Mutating a minibinder against a PqqD family protein

The target is a PqqD family protein from Clostridiaceae.

Target sequence: MEVFSMVRNVYKRNILYRIRKLDNRNILFGPSHCLELNELALLIWNNLNGENNTEYLINLIQSQYEEIDKETIEKDILDFIEGLADKNIINACV

Starting binder: QNNSAFKDLDISKKAKEIGGLLGIADAKEDLKEAKENGGSEEEIKELEEQLEAAEKEMKKTPAYKEYVEKGLTFKDLAKIFKKLIQ

Backbone model:
């Protein structure tokens, strides 16, 4: 997967995966996977709505973490999105 | 998987299966609402296809046989799931 393709990709949540807050833990669950998300991941999840490309998400997070360099934020977000896509928890929009 | 944004929960296969059953139950309510409110035919078809495939696979699981076939409700499954992921 090429980095420039991924940055312009728009992703949408798989409708079979749900979030519940259980004992102050953000639990993402569905047919094959169960993940605990931190607050940053939850923010990203809520914006994976089929309308926002990955560059938009990186800039959104950067605006809230100005002290962290963009390359670090970009890597963390791309790794997170790739992880969800590999699990079929989100899908690339065409 | 060790990602700073998320953590795969090291929970039993049974707990994962129950989570899947809850996800299907939630999506079935979304399907019902879409049909009642005149949702997109394309969206409804996609949801029906995904649910059919997911439900077919989940019906093969021990959790389906242990809980759903014995008549446990969505609320019952949610309580069990919460205990299993503690």
């Amino acid at each position: 997967m090429e980095v420039f393709s991924m940055v312009r990709n728009v992703y949408k949540r798989n409708i079979l995966y749900r979030i519940r807050k259980l004992d102050n833990r953000n639990i993402l669950f569905g047919p094959s996977h169960c993940l605990e998300l931190n607050e940053l991941a939850l923010l990203i999840w809520n914006n994976l709505n089929g309308e926002n490309n990955t560059e938009y998400l990186i800039n959104l997070i950067q605006s809230q973490y100005e002290e962290i360099d963009k390359e670090t934020i970009e890597k963390d977000i791309l790794d997170f999105i790739e992880g969800l896509a590999d699990k079929n928890i989100i899908n690339a929009c065409v | 998987q060790n990602n700073s944004a998320f953590k795969d929960l090291d929970i039993s296969k049974k707990a994962k299966e129950i989570g899947g059953l809850l996800g299907i139950a939630d999506a079935k309510e979304d399907l019902k609402e879409a049909k009642e409110n005149g949702g997109s035919e394309e969206e409804i078809k996609e949801l029906e296809e995904q649910l059919e495939a997911a439900e077919k696979e989940m019906k093969k699981t021990p959790a389906y046989k242990e809980y759903v076939e014995k008549g446990l409700t969505f609320k019952d499954l949610a309580k069990i799931f919460k205990k299993l992921i503690q």

All structures here, and the effects of every sequence change, come from computational prediction rather than measurement.

The first mutant is A27V, in the binder's first helix, where the alanine only grazes the target's I15, L16 and R18. The mutation is predicted to be harmless. Valine rests against I15 and L16, but binder L9 and F81 each lose a contact, which may cancel the gain. The starting design remains the incumbent.

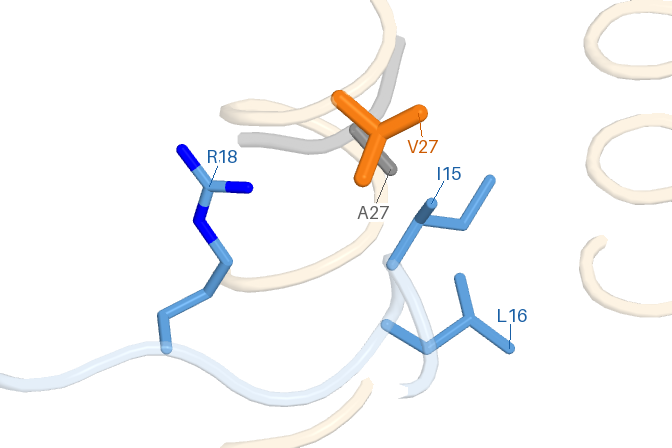
A27V beside target I15, L16 and R18, with the old side chain gray, the new one orange and target residues blue. Only one of the repeated predictions is pictured each time, with dashes for its possible hydrogen bonds; the discussion ignores those that don't recur across predictions.

Next, L9K is paired with D26S. The binder's loop residue L9 lies against target C34, L35 and E36, with a backbone hydrogen bond to C34, while its helical D26 forms salt bridges with target R18 and R20. The modelled interface deteriorates. Lysine loses L35 and brings a positive charge near target R25, and serine trades the salt bridges for a hydrogen bond to R20. Either change could be responsible.

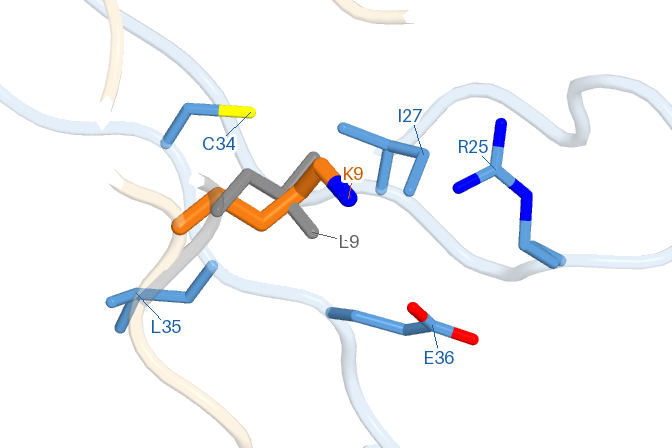
L9K with target R25, I27, C34, L35 and E36.

Another mutant combines L9K with A27V, altering the leucine on the target's C34 strand and the alanine near its I15. This is predicted to weaken binding. Lysine again sits near R25, now without the L35 and E36 contacts, and binder F6 and D8 both lose hold of target K87. Since A27V alone made little difference, the lysine is the likelier cause.

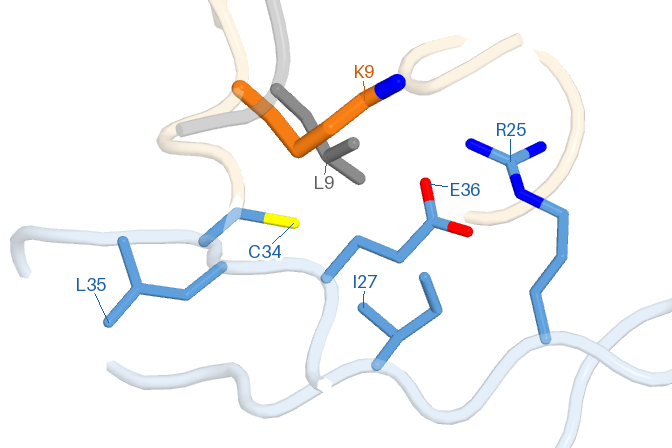
L9K, from the mutant with A27V, among target R25, I27, C34, L35 and E36.

S4D changes a loop residue near the binder's N-terminus that has a backbone hydrogen bond to target N38. Predicted binding stays about the same. Aspartate keeps that bond, which probably depends little on the side chain.

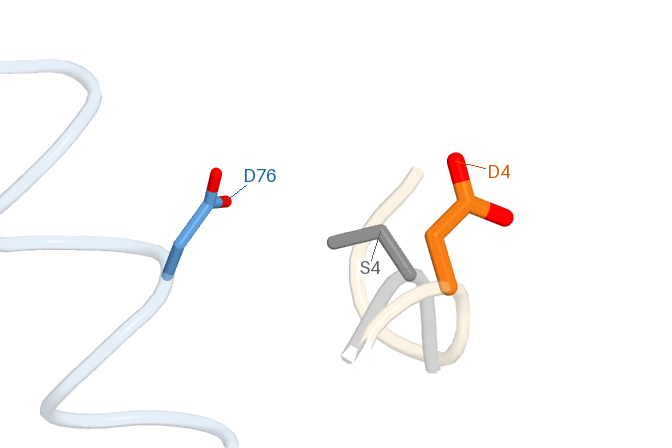
S4D near target D76.

F6V and L9M come together. F6, on the binder's short strand, touches target L35, L37, F80 and K87, and L9 leans on C34, L35 and E36. The modelled interface holds roughly steady. Valine keeps the hydrophobic partners but not K87, which also loses its salt bridge to binder D8. Methionine keeps the backbone bond and meets I27, C34 and L35. Both positions seem to allow other nonpolar side chains, at least in combination.

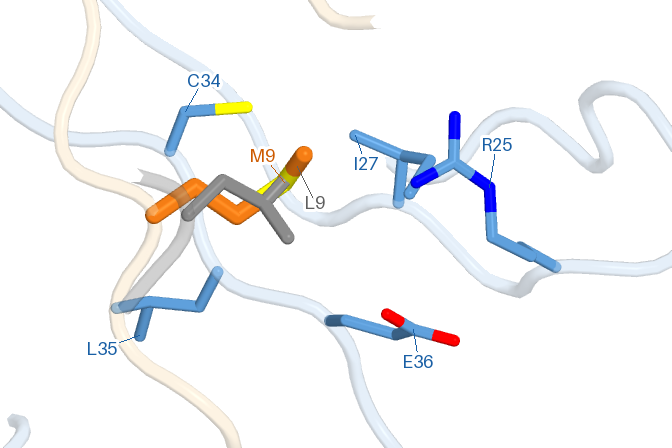
L9M with target R25, I27, C34, L35 and E36.

In the binder's fourth helix, F74W enlarges a residue that just brushes target R20. The prediction hardly moves. Tryptophan finds no consistent partner on the target, so the extra ring area apparently goes unused.

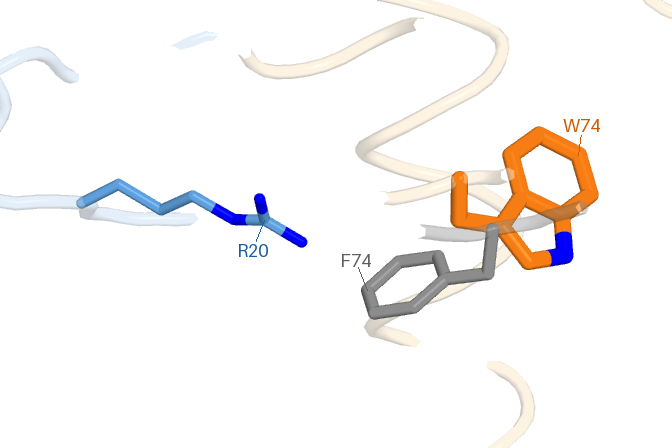
F74W near target R20.

Q86N shortens the binder's C-terminal residue, which has only marginal contact with target D23 and R25. It is predicted to be neutral. Asparagine does hydrogen-bond to R25, but a bond at a presumably mobile chain end may be worth little.

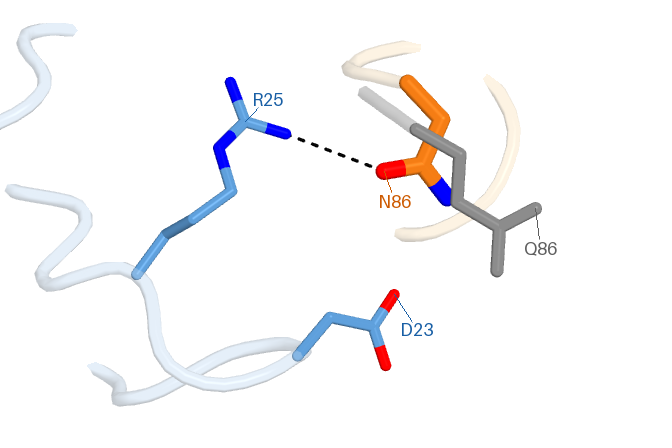
Q86N beside target D23 and R25.

K7H falls on the binder's strand, where the lysine's backbone pairs with that of target E36. No real change in binding is predicted. Histidine preserves the pairing, and its side chain touches and hydrogen-bonds to E36, making it a plausible stand-in.

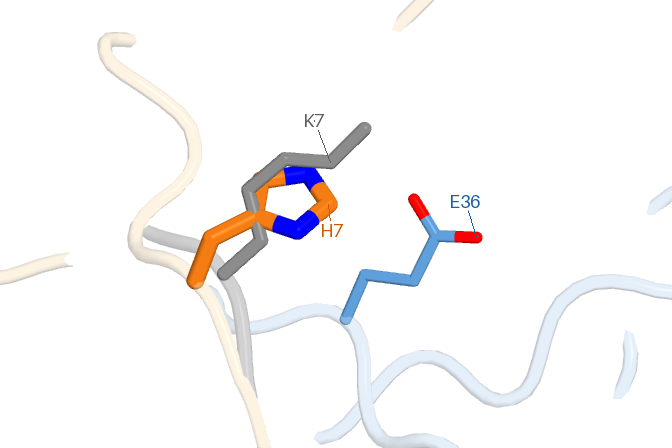
K7H opposite target E36.

Q86A trims the binder's terminal glutamine, on the fringe of target D23 and R25. The modelled interface is essentially unchanged. Alanine scarcely reaches R25, and together with Q86N this suggests that the position contributes little.

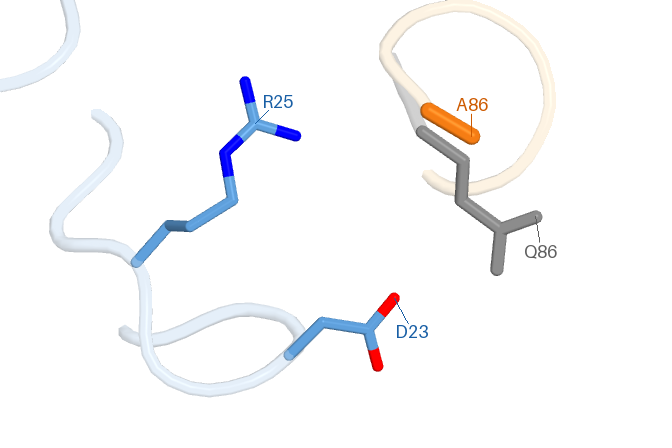
Q86A near target D23 and R25.

L22F puts an aromatic ring in the binder's first helix, where leucine rests on target F29. This is predicted to be harmless. Phenylalanine meets F29 too, while binder A27 gains target R18 and binder L9 loses target L35. Either hydrophobic side chain seems adequate.

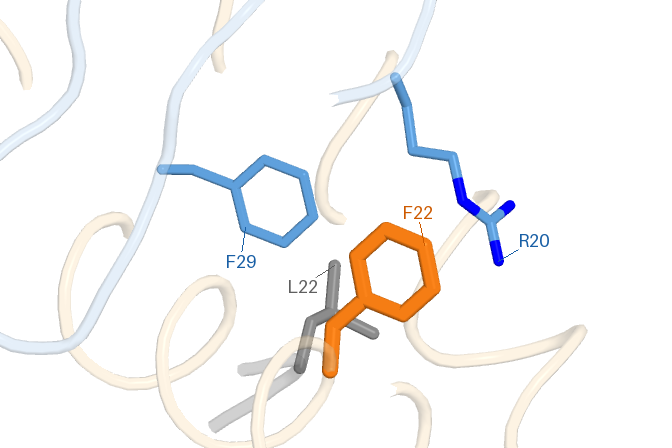
Binder mutation L22F with target R20 and F29.

L9N replaces the binder leucine that covers target C34, L35 and E36 with a small polar residue. The mutation is predicted to be harmful. Asparagine holds no steady contact, even the backbone bond to C34 is gone, and binder F81 loses target F29. Taken with the lysine and methionine mutants, this suggests that a nonpolar side chain anchors the loop to the target's strand.

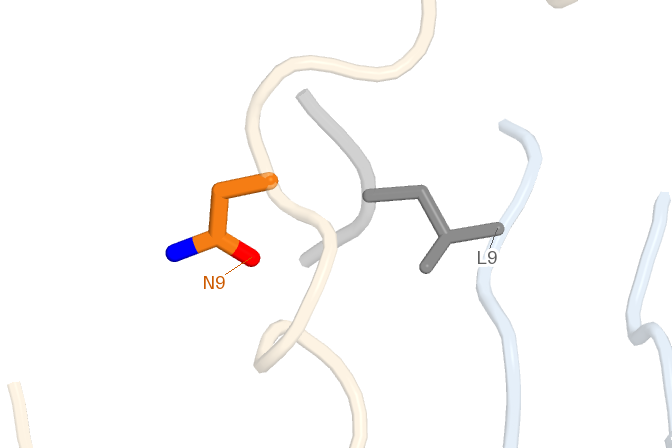
The site of L9N, with the old binder overlaid on the new pose and no target residue near enough to draw.

F6Y arrives with D26E. Binder F6 sits against target L35, L37, F80 and K87, and binder D26 pairs with target R18 and R20. The modelled interface improves, and this mutant becomes the incumbent. Tyrosine retains the hydrophobic contacts and adds a hydrogen bond to K87, while the longer glutamate keeps the salt bridges. The new bond is an appealing explanation, but neither mutation is tested alone.

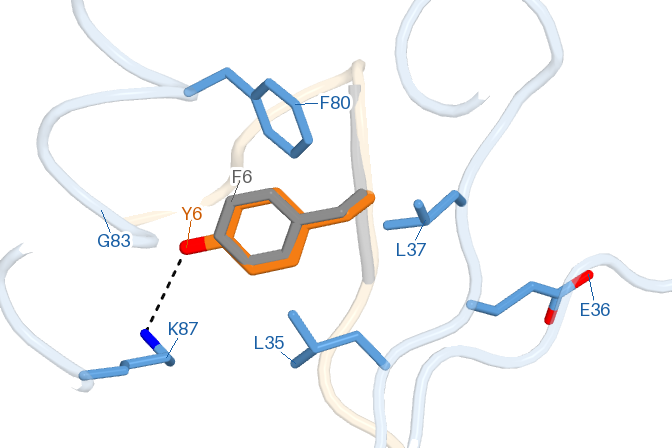
F6Y among target L35, E36, L37, F80, G83 and K87.

G23A adds a methyl group in the binder's first helix, where glycine makes only glancing contact with target L16, R18 and F29. It is predicted to strengthen binding and joins F6Y and D26E in the incumbent. Alanine nestles against R18, F29 and G30. It probably fills a small gap, and it also favors a helix more than glycine does.

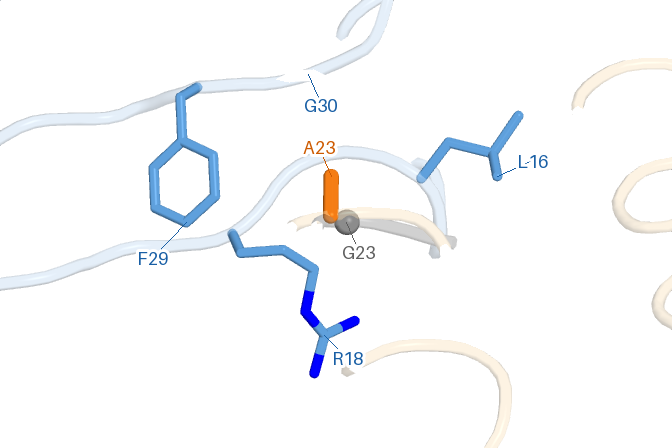
G23A with target L16, R18, F29 and G30.

A23Q swaps that binder alanine, tucked against target R18, F29 and G30, for a longer polar residue. The modelled interface deteriorates sharply. Glutamine reaches L16, Y17, R18 and G30 and hydrogen-bonds to the backbone of I15, but binder F81 and K82 lose target I27 and L22, respectively. The likely reading is that the gap suits a methyl group, and glutamine disturbs the fit around it.

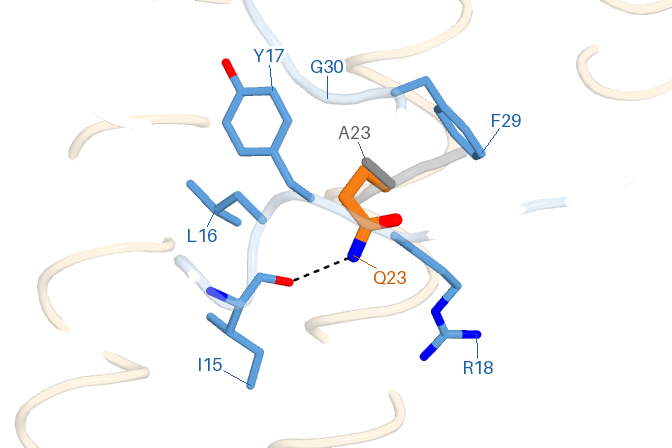
A23Q among target I15, L16, Y17, R18, F29 and G30.

K7H is now tried on the current incumbent, where the binder's lysine has side-chain contact and a salt bridge with target E36, besides the backbone pairing. The predicted effect is again negligible. Histidine stays against E36, and its hydrogen bond apparently makes up for the salt bridge.

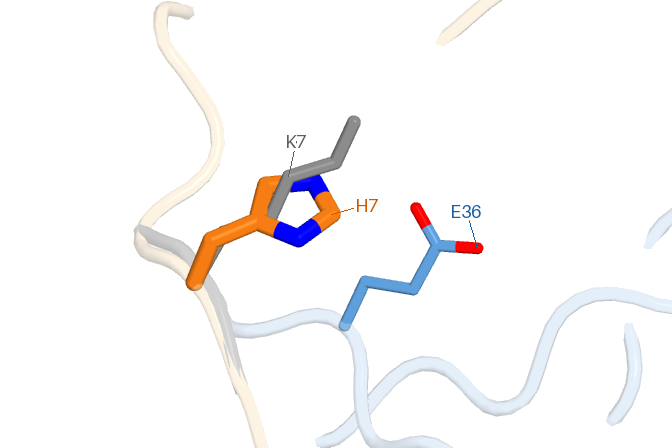
K7H beside target E36 in the updated binder.

I85Q sits at the end of the binder's fourth helix, where isoleucine contacts target L22 and I27 and has a backbone hydrogen bond to R25. The mutation is predicted to be helpful and is carried forward. Glutamine gives up those partners for F29, and binder K16 settles onto target P31, S32 and H33, although binder Y6, L9 and L22 each lose a contact. The benefit may come from this wider rearrangement more than from glutamine's own contact.

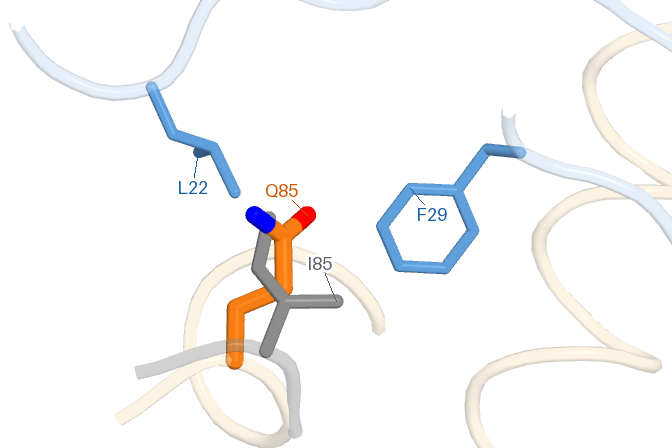
I85Q with target L22 and F29, the old binder overlaid on the new pose.

A54L enlarges an alanine in the binder's second helix that faces target I15 and L16. Binding is predicted to weaken greatly. Leucine touches L16 and P31, the pose shifts, and binder K16 loses target P31, H33 and C34. New contacts from the first helix do not make up for it. Leucine suits this greasy surface chemically, so its bulk is the probable problem.

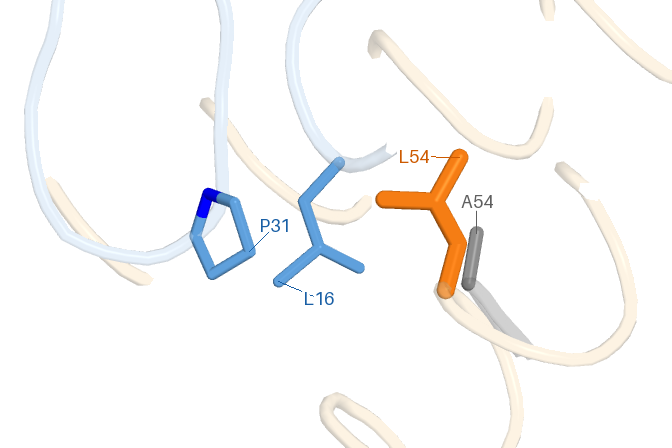
A54L with target L16 and P31, the old binder overlaid on the new pose.

A15D and A54D introduce acids at binder A15, in the first helix and only just within reach of target F29, and at binder A54, against target I15 and L16. The pair is predicted to be harmful. Each aspartate keeps the same neighbors, while binder L77 and I80 replace F81 on F29 and binder K16 loses target C34. A charge against I15 and L16 is plausibly costly, but A15D may share the blame.

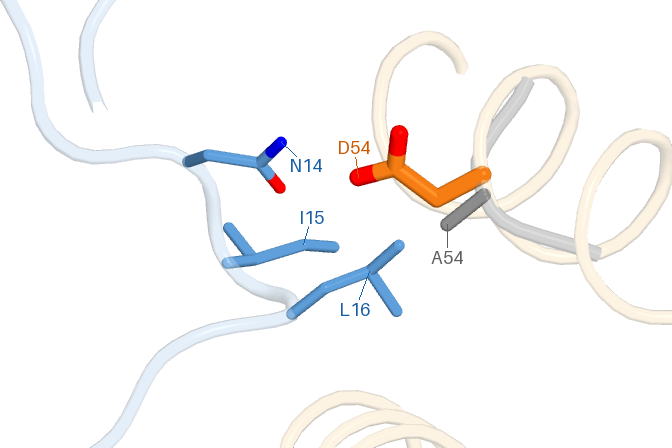
A54D beside target N14, I15 and L16.

K7S shortens the binder lysine that lies along target E36 and pairs with its backbone. The modelled interface deteriorates. Serine keeps the backbone bond but loses the side-chain contact. Since histidine is tolerated, reaching E36 seems to matter more than carrying a full positive charge.

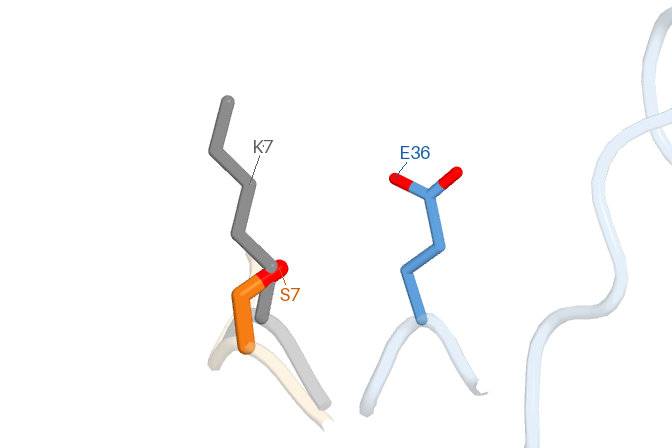
K7S opposite target E36.

The best design overall carries F6Y, G23A, D26E and I85Q. Its interface is confidently modelled, and it is predicted to bind much better than the starting design.

Final binder: QNNSAYKDLDISKKAKEIGGLLAIAEAKEDLKEAKENGGSEEEIKELEEQLEAAEKEMKKTPAYKEYVEKGLTFKDLAKIFKKLQQ

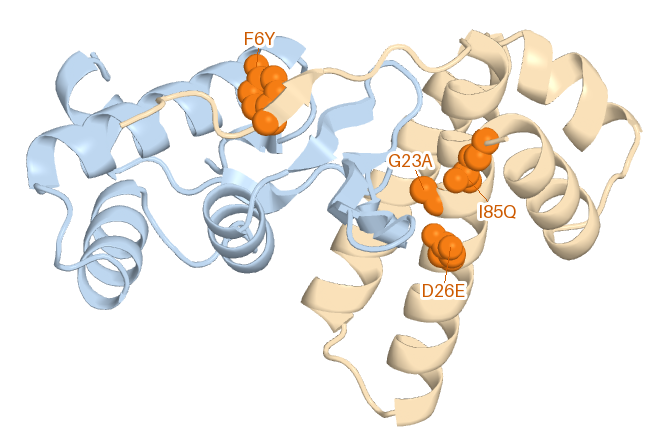
The final complex, with the target pale blue, the binder pale orange and the side chains that differ from the start as orange spheres.

The predictions favor a binder that runs alongside the target's strand, with binder residues 5, 7 and 9 making backbone bonds to N38, E36 and C34. Position 9 does best with a nonpolar side chain such as leucine, and position 7 with lysine or histidine, long enough to reach E36. Position 6 covers target L35 and F80, where tyrosine can also hydrogen-bond to K87, though its advantage appears only together with D26E.

On the helices, the favored design sets the acids E26 and D30 against target R18, with E26 also reaching R20. Small alanines at binder positions 23 and 54 fit against the target's loop around L16. Binder F81 and Q85 meet target F29, and binder K16 lies along the loop at target P31. Binder positions 4, 74 and 86 offer little with the substitutions tried. The predictions argue against lysine or asparagine at 9, serine at 7, bulkier residues at 23 or 54 and, less certainly, removing the acid at 26 or adding one at 54.